Editing a nanobody against a RelE/ParE family toxin

Target, a type II toxin-antitoxin RelE/ParE family toxin from Mammaliicoccus sciuri: MRVYIEIVNKDLEKIRKSNSSTRNSVFGHISYLEGAGTEVRRPKADKVEKDIWELRPKKYRILYTYINNEAYLLVVFKKSGNKIPTKELELARKRLETLK

Starting nanobody: QVQLVESGGGLVQAGGSLRLSCGASGTYFGLYTLGWYRQASGKQRELVASIKPLGKTNYADSVKGRFTISRDNAKNTVYLQMNSLKPEDTAVYYCKAEFRLTTDGADYWGQGTQVTVSS

Here is the predicted structure of the unmutated complex.
């Protein structure tokens, strides 16, 4: 499945400069999404709400959506607790609306 | 170097049709909101039509039902089909590409193409 990363390019460039464990986990999860498409499974991915999914790499979370059998990365943020911060969900929803 | 180049303008009789094209180079515009604007002599530039990355359109009231915006992401091109043209549609038409998905995205303008509708 094609995965569009351009929305979060700045975040991903910062992660490319991080330690190898974190970098490999983040980009490994993006590659997992490319290979699995809609067949993603816990613990690597989960549905958050209607039209918003998450990838669960080390230290980070990646919010994304499926549109027309393609995936769009919407938000990348550092994991800071058990729940996704409201501001990150709101940003993901706004970006999804801007795409549509 | 990012460039937008309009084509398809010209002189046409009232009731006629034109198709404008805007070819983009230097970057992929598939995630940009693309639009057509026009500026008549002595007037402010106004939005004519826009199209979001996934195809949702918006039109000025003055052109609804007559004009159709479309995009071809494989060709990096946006189009404006203009039907039932009126003298008041006479203007320079500009294409615009906006990256609305982040706060630091750049906007790009074409140099414009003249459309003249004779009575």
């Amino acid at each position: 499945m094609r995965v569009y990363i351009e929305i979060v390019n700045k975040d991903l460039e910062k992660i490319r400069k991080s330690n190898s464990s974190t970098r490999n986990s983040v980009f490994g999860h993006i590659s997992y999404l490319e290979g699995a498409g809609t067949e993603v499974r816990r613990p690597k991915a989960d549905k958050v709400e209607k039209d918003i999914w998450e990838l669960r790499p080390k230290k980070y979370r990646i919010l994304y959506t499926y549109i027309n059998n393609e995936a769009y990365l919407l938000v990348v943020f550092k994991k800071s607790g058990n729940k996704i911060p409201t501001k990150e969900l709101e940003l993901a929803r706004k970006r999804l609306e801007t795409l549509k | 170097q990012v460039q937008l180049v309009e084509s398809g303008g010209g002189l046409v009789q009232a009731g006629g049709s034109l198709r404008l094209s805007c070819g983009a180079s230097g970057t992929y515009f598939g995630l940009y909101t693309l639009g057509w604007y026009r500026q008549a002599s002595g007037k402010q530039r106004e939005l004519v039509a826009s199209i979001k990355p996934l195809g949702k359109t918006n039109y000025a009231d003055s052109v609804k039902g007559r004009f159709t915006i479309s995009r071809d992401n494989a060709k990096n091109t946006v189009y404006l089909q203009m039907n039932s043209l009126k003298p008041e549609d006479t203007a320079v038409y500009y294409c615009k590409a906006e990256f609305r998905l982040t706060t630091d995205g750049a906007d790009y303008w074409g140099q414009g193409t003249q459309v003249t509708v004779s009575s």

The site joined the target's N-terminal stretch (Tyr4, Glu6, Ile7, Lys10), its strand residues Ile67 and Tyr72, and its C-terminal helix and tail (Lys94 to Lys100). All three of the binder's CDRs reached it. Numbering runs sequentially along each chain, with no antibody scheme. Every structure and effect on binding below was computed, and none was measured. Each variant was built on the current lead and compared with it.

Variant 1. L101A shortened a CDR3 leucine that lay against the target's Ile7, Arg95, Thr98 and Leu99 and made a backbone hydrogen bond to Arg95. In its presence, predicted binding was enhanced, and this became the current lead. Ala101 kept only Ile7 and the hydrogen bond, but the binder's Phe99 gained the target's Ile7, its Arg100 gained Thr98, and its Lys52 bonded to the backbone of the target's Lys100. Less bulk probably let the neighbouring residues settle closer.

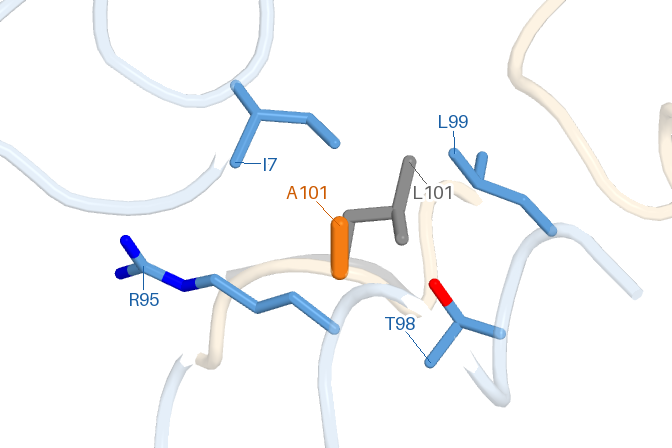
L101A beside the target's Ile7, Arg95, Thr98 and Leu99, with the old side chain gray, the new one orange and target residues blue. These views use one predicted model apiece and draw its polar contacts as dashes; the discussion ignores those that don't recur across predictions.

Variant 2. L54K replaced a CDR2 leucine that contacted the target's Ile67, Leu99 and Lys100 and shared a backbone hydrogen bond with Leu99. Checked in silico, it looked like a major downgrade, with no reliable placement of the binder. A positive charge probably suited neither the hydrophobic patch nor the lysine beside it.

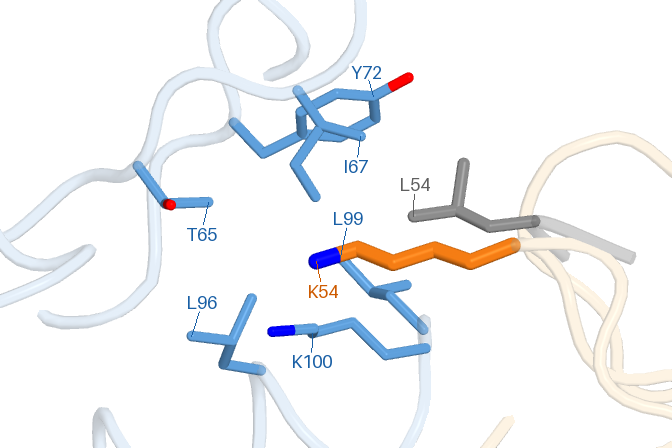
L54K laid onto the earlier pose, near the target's Ile67, Tyr72, Leu99 and Lys100.

Variant 3. D104F changed the CDR3 aspartate that formed a salt bridge with the target's Lys10. Following this edit, the modelled complex showed severely impaired binding, and its geometry became uncertain. A phenyl ring cannot pair with lysine's charge, so losing the bridge was the likely cause.

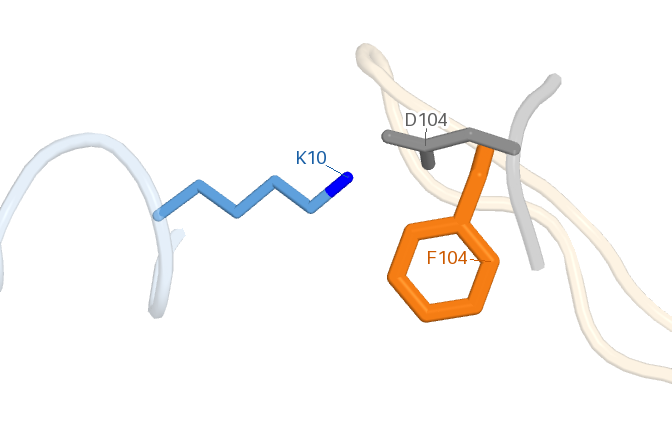
D104F laid onto the earlier pose, beside the target's Lys10.

Variant 4. A101V enlarged the alanine that touched the target's Ile7 and bonded to Arg95. Introducing it decreased predicted affinity. Valine added packing with Arg95 and Thr98 but lost the hydrogen bond, along with the gains at the binder's Lys52 and Arg100. Even this small branched side chain seemed to hold the loop away.

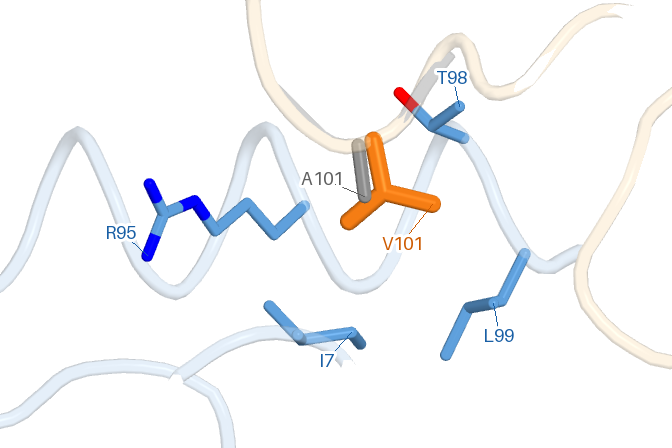
A101V among the target's Ile7, Arg95, Thr98 and Leu99.

Variant 5. L54F, K56Q, F99Y and D104Y came together. The binder's Leu54 had occupied the target's Ile67/Leu99 patch, while its Lys56, Phe99 and Asp104 had met Lys100, Ile7 and Lys10, respectively. With these edits, predicted binding was greatly diminished, and no dependable pose emerged. Removing the salt bridge was a plausible cause, though the edits could not be separated.

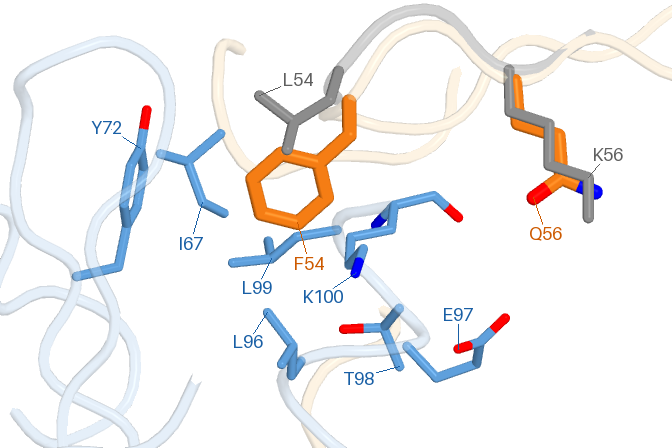
L54F and K56Q laid onto the earlier pose, near the target's Ile67, Tyr72, Leu99 and Lys100.

Variant 6. This combined Y28T, L54F, K56R and T103D. The binder's Tyr28 had grazed the target's Tyr4 and its Thr103 had no consistent partner, while Leu54 and Lys56 sat as before. In silico the set looked like an upgrade, and all four edits passed into the current lead. Phe54 kept the backbone bond and lay against the target's Ile67, Leu99 and now Tyr72. Arg56 still met the target's Lys100, Asp103 brushed Lys94, and Thr28 made no lasting contact. The binder's Leu31 traded Glu6 for Ile7. Aromatic packing with Tyr72 may have helped, but no edit could be credited alone.

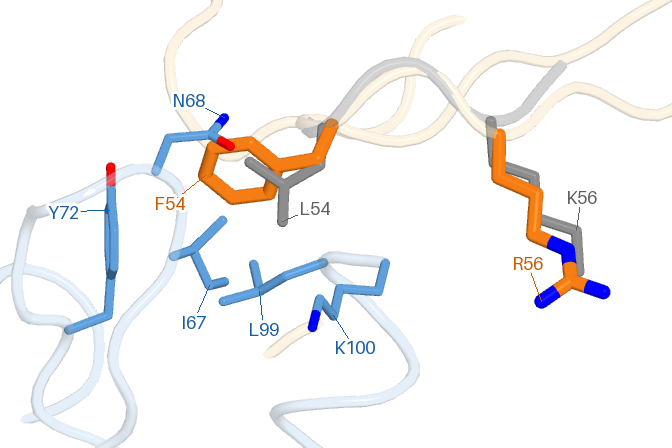
L54F and K56R with the target's Ile67, Tyr72, Leu99 and Lys100.

Variant 7. F54I and F99I removed two binder rings, the first on the target's Ile67, Tyr72 and Leu99, the second on Glu6 and Ile7. Following these edits, predicted binding was badly impaired, and the binder could not be placed with confidence. Isoleucine is hydrophobic too, so shape probably mattered at one or both positions.

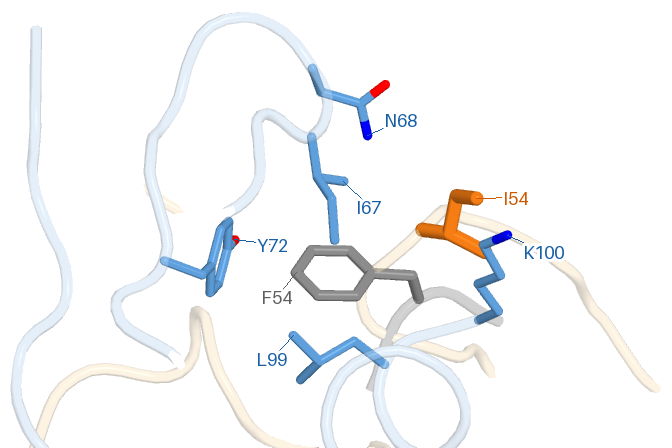
F54I near the target's Ile67, Tyr72 and Leu99.

Variant 8. D104N exchanged the binder aspartate bridging to the target's Lys10 for its neutral amide. Introducing it sharply decreased predicted affinity. Asn104 only skimmed Lys10. Since the two side chains are nearly the same size, this pointed to the charge itself as important.

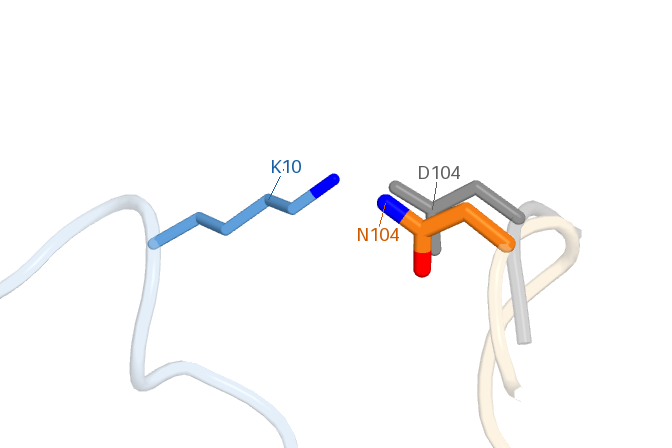
D104N beside the target's Lys10.

Variant 9. K52S, F54K, R56H and R100K were made together. The binder's Lys52 had held the target's Glu97 by a salt bridge and a backbone bond, and both it and Arg56 touched the target's Lys100. Phe54 had covered the hydrophobic patch, and the binder's Arg100 rested on Thr98. In their presence, computed binding was much diminished, without a trustworthy pose. Lysine at 54 had already fared poorly alone and may have been enough.

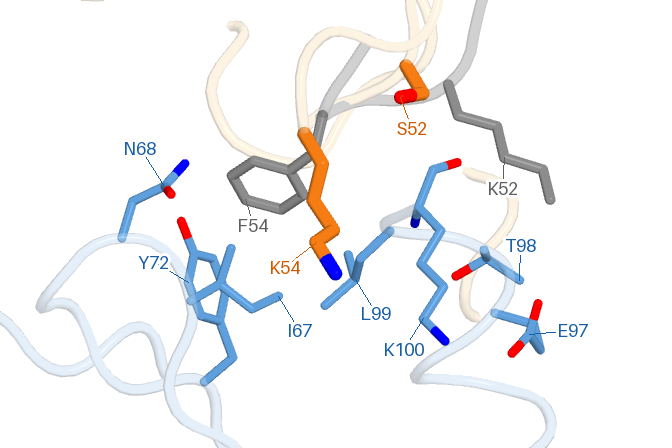
F54K and K52S near the target's Ile67, Tyr72, Glu97, Leu99 and Lys100.

Variant 10. T33Y enlarged a CDR1 residue that just reached the target's Thr98, and F99Y added a hydroxyl to the binder ring lying on Glu6 and Ile7. Checked in silico, the pair looked like a downgrade. Tyr33 settled against Thr98, but Tyr99 lost Ile7 and the binder's Arg56 lost the target's Lys100. The new packing apparently did not repay those losses, whichever edit caused them.

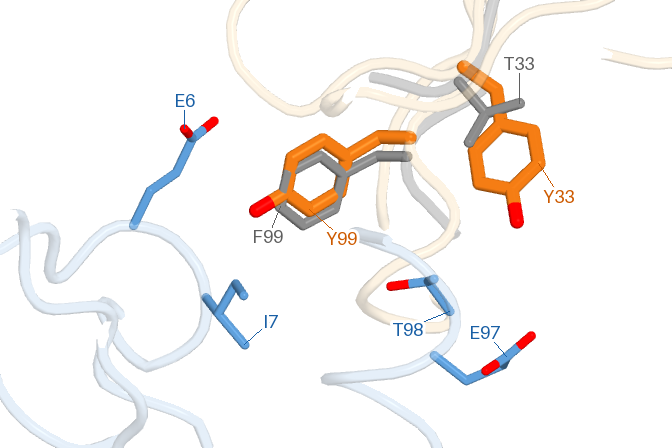
F99Y and T33Y with the target's Glu6, Ile7, Glu97 and Thr98.

Variant 11. P53I replaced the CDR2 proline resting on the target's Leu99, and A101Q replaced the alanine at Ile7 and Arg95. Following these edits, the modelled complex showed heavily impaired binding and no well-defined arrangement. Glutamine may have crowded position 101, or CDR2 may have needed proline's rigidity.

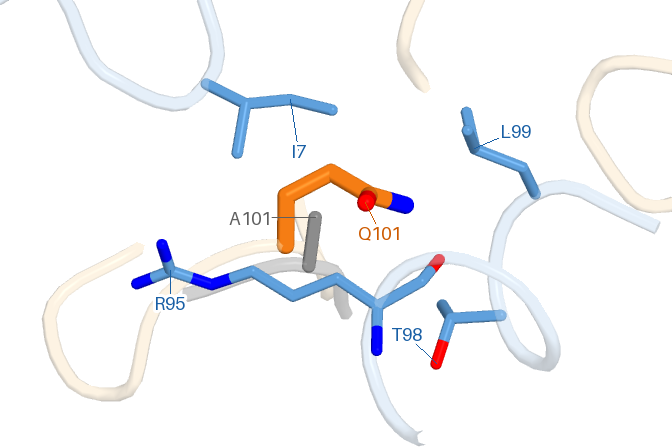
A101Q near the target's Ile7, Arg95, Thr98 and Leu99.

Variant 12. T33Q and F54Y altered the binder's marginal contact with the target's Thr98 and its ring on Ile67, Tyr72 and Leu99. Introducing them greatly decreased predicted affinity. Tyr54 kept phenylalanine's contacts and added a hydrogen bond to Tyr72, the binder's Leu31 regained Glu6, and Gln33 found no steady partner. These contacts did not explain so large a drop.

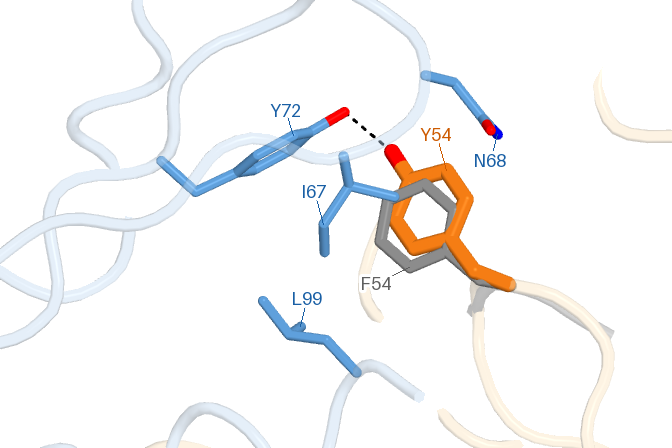
F54Y with the target's Ile67, Asn68, Tyr72 and Leu99.

Variant 13. L31Y changed a CDR1 leucine that touched the target's Ile7, Tyr72 and Leu99, and A101Y changed the alanine at Ile7 and Arg95. With both present, predicted binding was strongly diminished. Tyr31 added the target's Tyr4 and Glu6, and Tyr101 contacted everything the original leucine had, but the binder's Arg100 lost Thr98. That loss echoed A101V and suggested excess bulk at 101, though Tyr31 may have contributed.

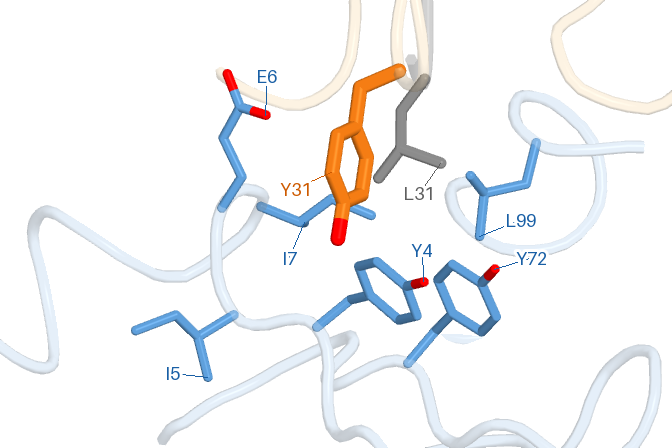
L31Y among the target's Tyr4, Glu6, Ile7, Tyr72 and Leu99.

Variant 14. A101E placed an acid where the binder's alanine met the target's Ile7 and Arg95. In silico it looked like a steep downgrade. Glu101 kept the backbone bond and spread across Ile7, Arg95, Thr98 and Leu99, and the binder's Asp104 added packing on Lys10. No salt bridge formed with Arg95, so the site probably had to hold both extra bulk and an unpaired charge.

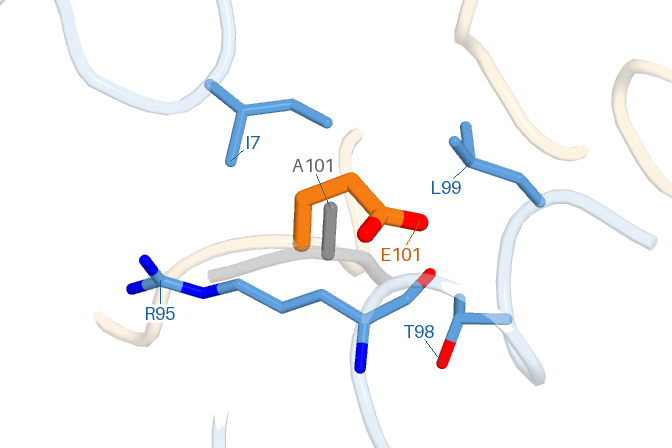
A101E among the target's Ile7, Arg95, Thr98 and Leu99.

Variant 15. G30R gave a side chain to a CDR1 position with no regular target contact, and R56K restored lysine where the binder's arginine lay on the target's Lys100. Following these edits, the complex showed improved predicted binding, and both were carried into the current lead. Arg30 lay against the target's Tyr4, though close to the like-charged Arg2, while Lys56 hardly reached Lys100. The binder's Leu31 regained Glu6 but lost Ile7 and Leu99. Arginine stacks well on aromatic rings, which may explain the gain, but neither edit was tried alone.

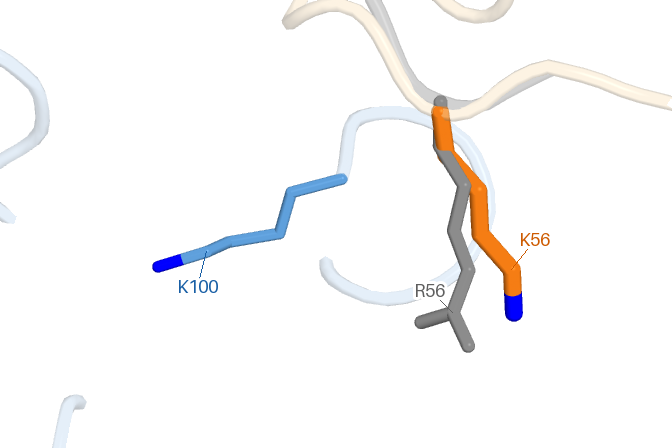
R56K beside the target's Lys100.

Variant 16. R30T, L31W, P53R and D104E changed binder residues that had contacted, in order, the target's Tyr4, Glu6 with Tyr72, Leu99, and Lys10. Introducing them decreased predicted affinity drastically and left the pose unresolved. Glutamate kept the charge at 104 but lengthened its reach, tryptophan added bulk, and arginine put a charge beside Leu99. Any of these could have been responsible.

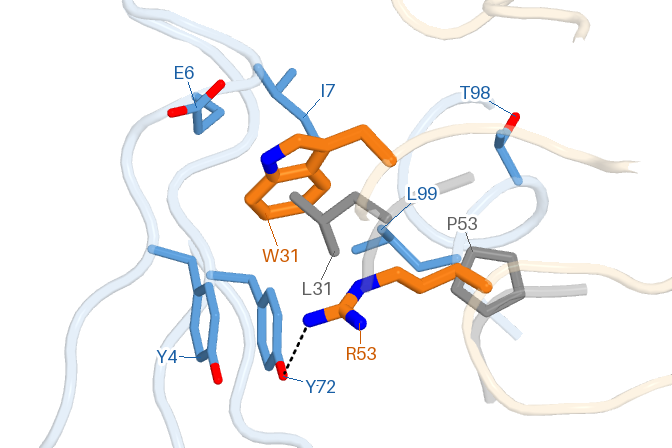
L31W and P53R near the target's Tyr4, Glu6, Ile7, Tyr72, Thr98 and Leu99.

Variant 17. This combined L31Y, F54W, R100N and D104Q. The binder's Leu31 had touched the target's Glu6 and Tyr72, and Phe54 had covered Ile67, Tyr72, Leu99 and Lys100. Its Arg100 had met Thr98, and Asp104 had bridged to Lys10. In their presence, predicted binding fell steeply, with no credible placement. Neutralising position 104 might have sufficed, as D104N suggested, and the larger rings may have added crowding.

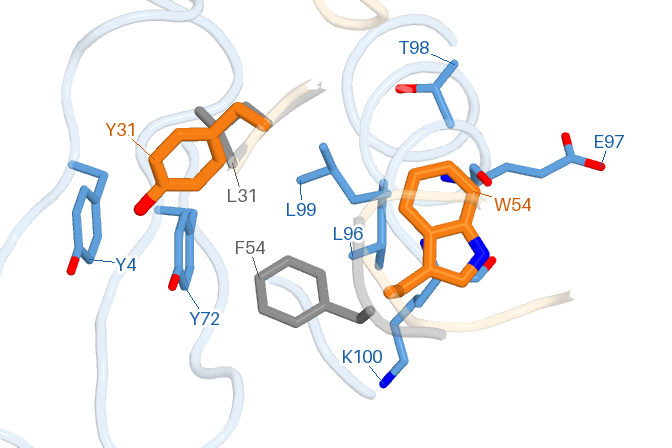
F54W and L31Y laid onto the earlier pose, near the target's Tyr4, Tyr72, Leu99 and Lys100.

The best design was variant 15, which differed from the start by Y28T, G30R, L54F, L101A and T103D. It was predicted to bind far better than the starting nanobody, with moderate confidence in the modelled interface.

Final sequence: QVQLVESGGGLVQAGGSLRLSCGASGTTFRLYTLGWYRQASGKQRELVASIKPFGKTNYADSVKGRFTISRDNAKNTVYLQMNSLKPEDTAVYYCKAEFRATDDGADYWGQGTQVTVSS

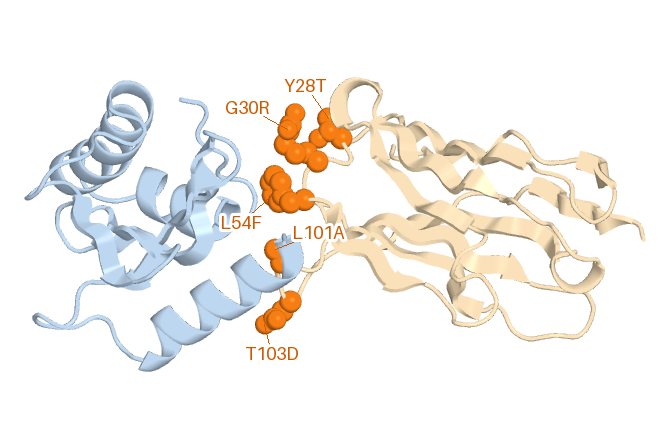
The final complex, with the target pale blue, the binder pale orange and the side chains that differ from the start shown as orange spheres.

For this target, the predictions favored three main features in the binder. The first was aspartate at 104, paired with the target's Lys10. The second was alanine at 101, small enough to keep a backbone bond to Arg95 while the binder's Phe99 and Arg100 reached Ile7 and Thr98. The third was a hydrophobic residue at 54 on the target's Ile67/Leu99 patch, with a backbone bond to Leu99. Leucine served there, and phenylalanine, which also reached Tyr72, featured in the best design.

Around these, the favored design had Lys52 bonded to the backbone of the target's Glu97, Pro53 on Leu99, Leu31 on Glu6 and Tyr72, and Arg30 on Tyr4. These positions were only edited in combination, so their preferences were less certain.

The predictions argued against neutralising binder position 104, enlarging 101 or placing a positive charge at 54. Extra contacts alone were a poor guide, since several larger side chains touched more of the target in variants predicted to bind less well.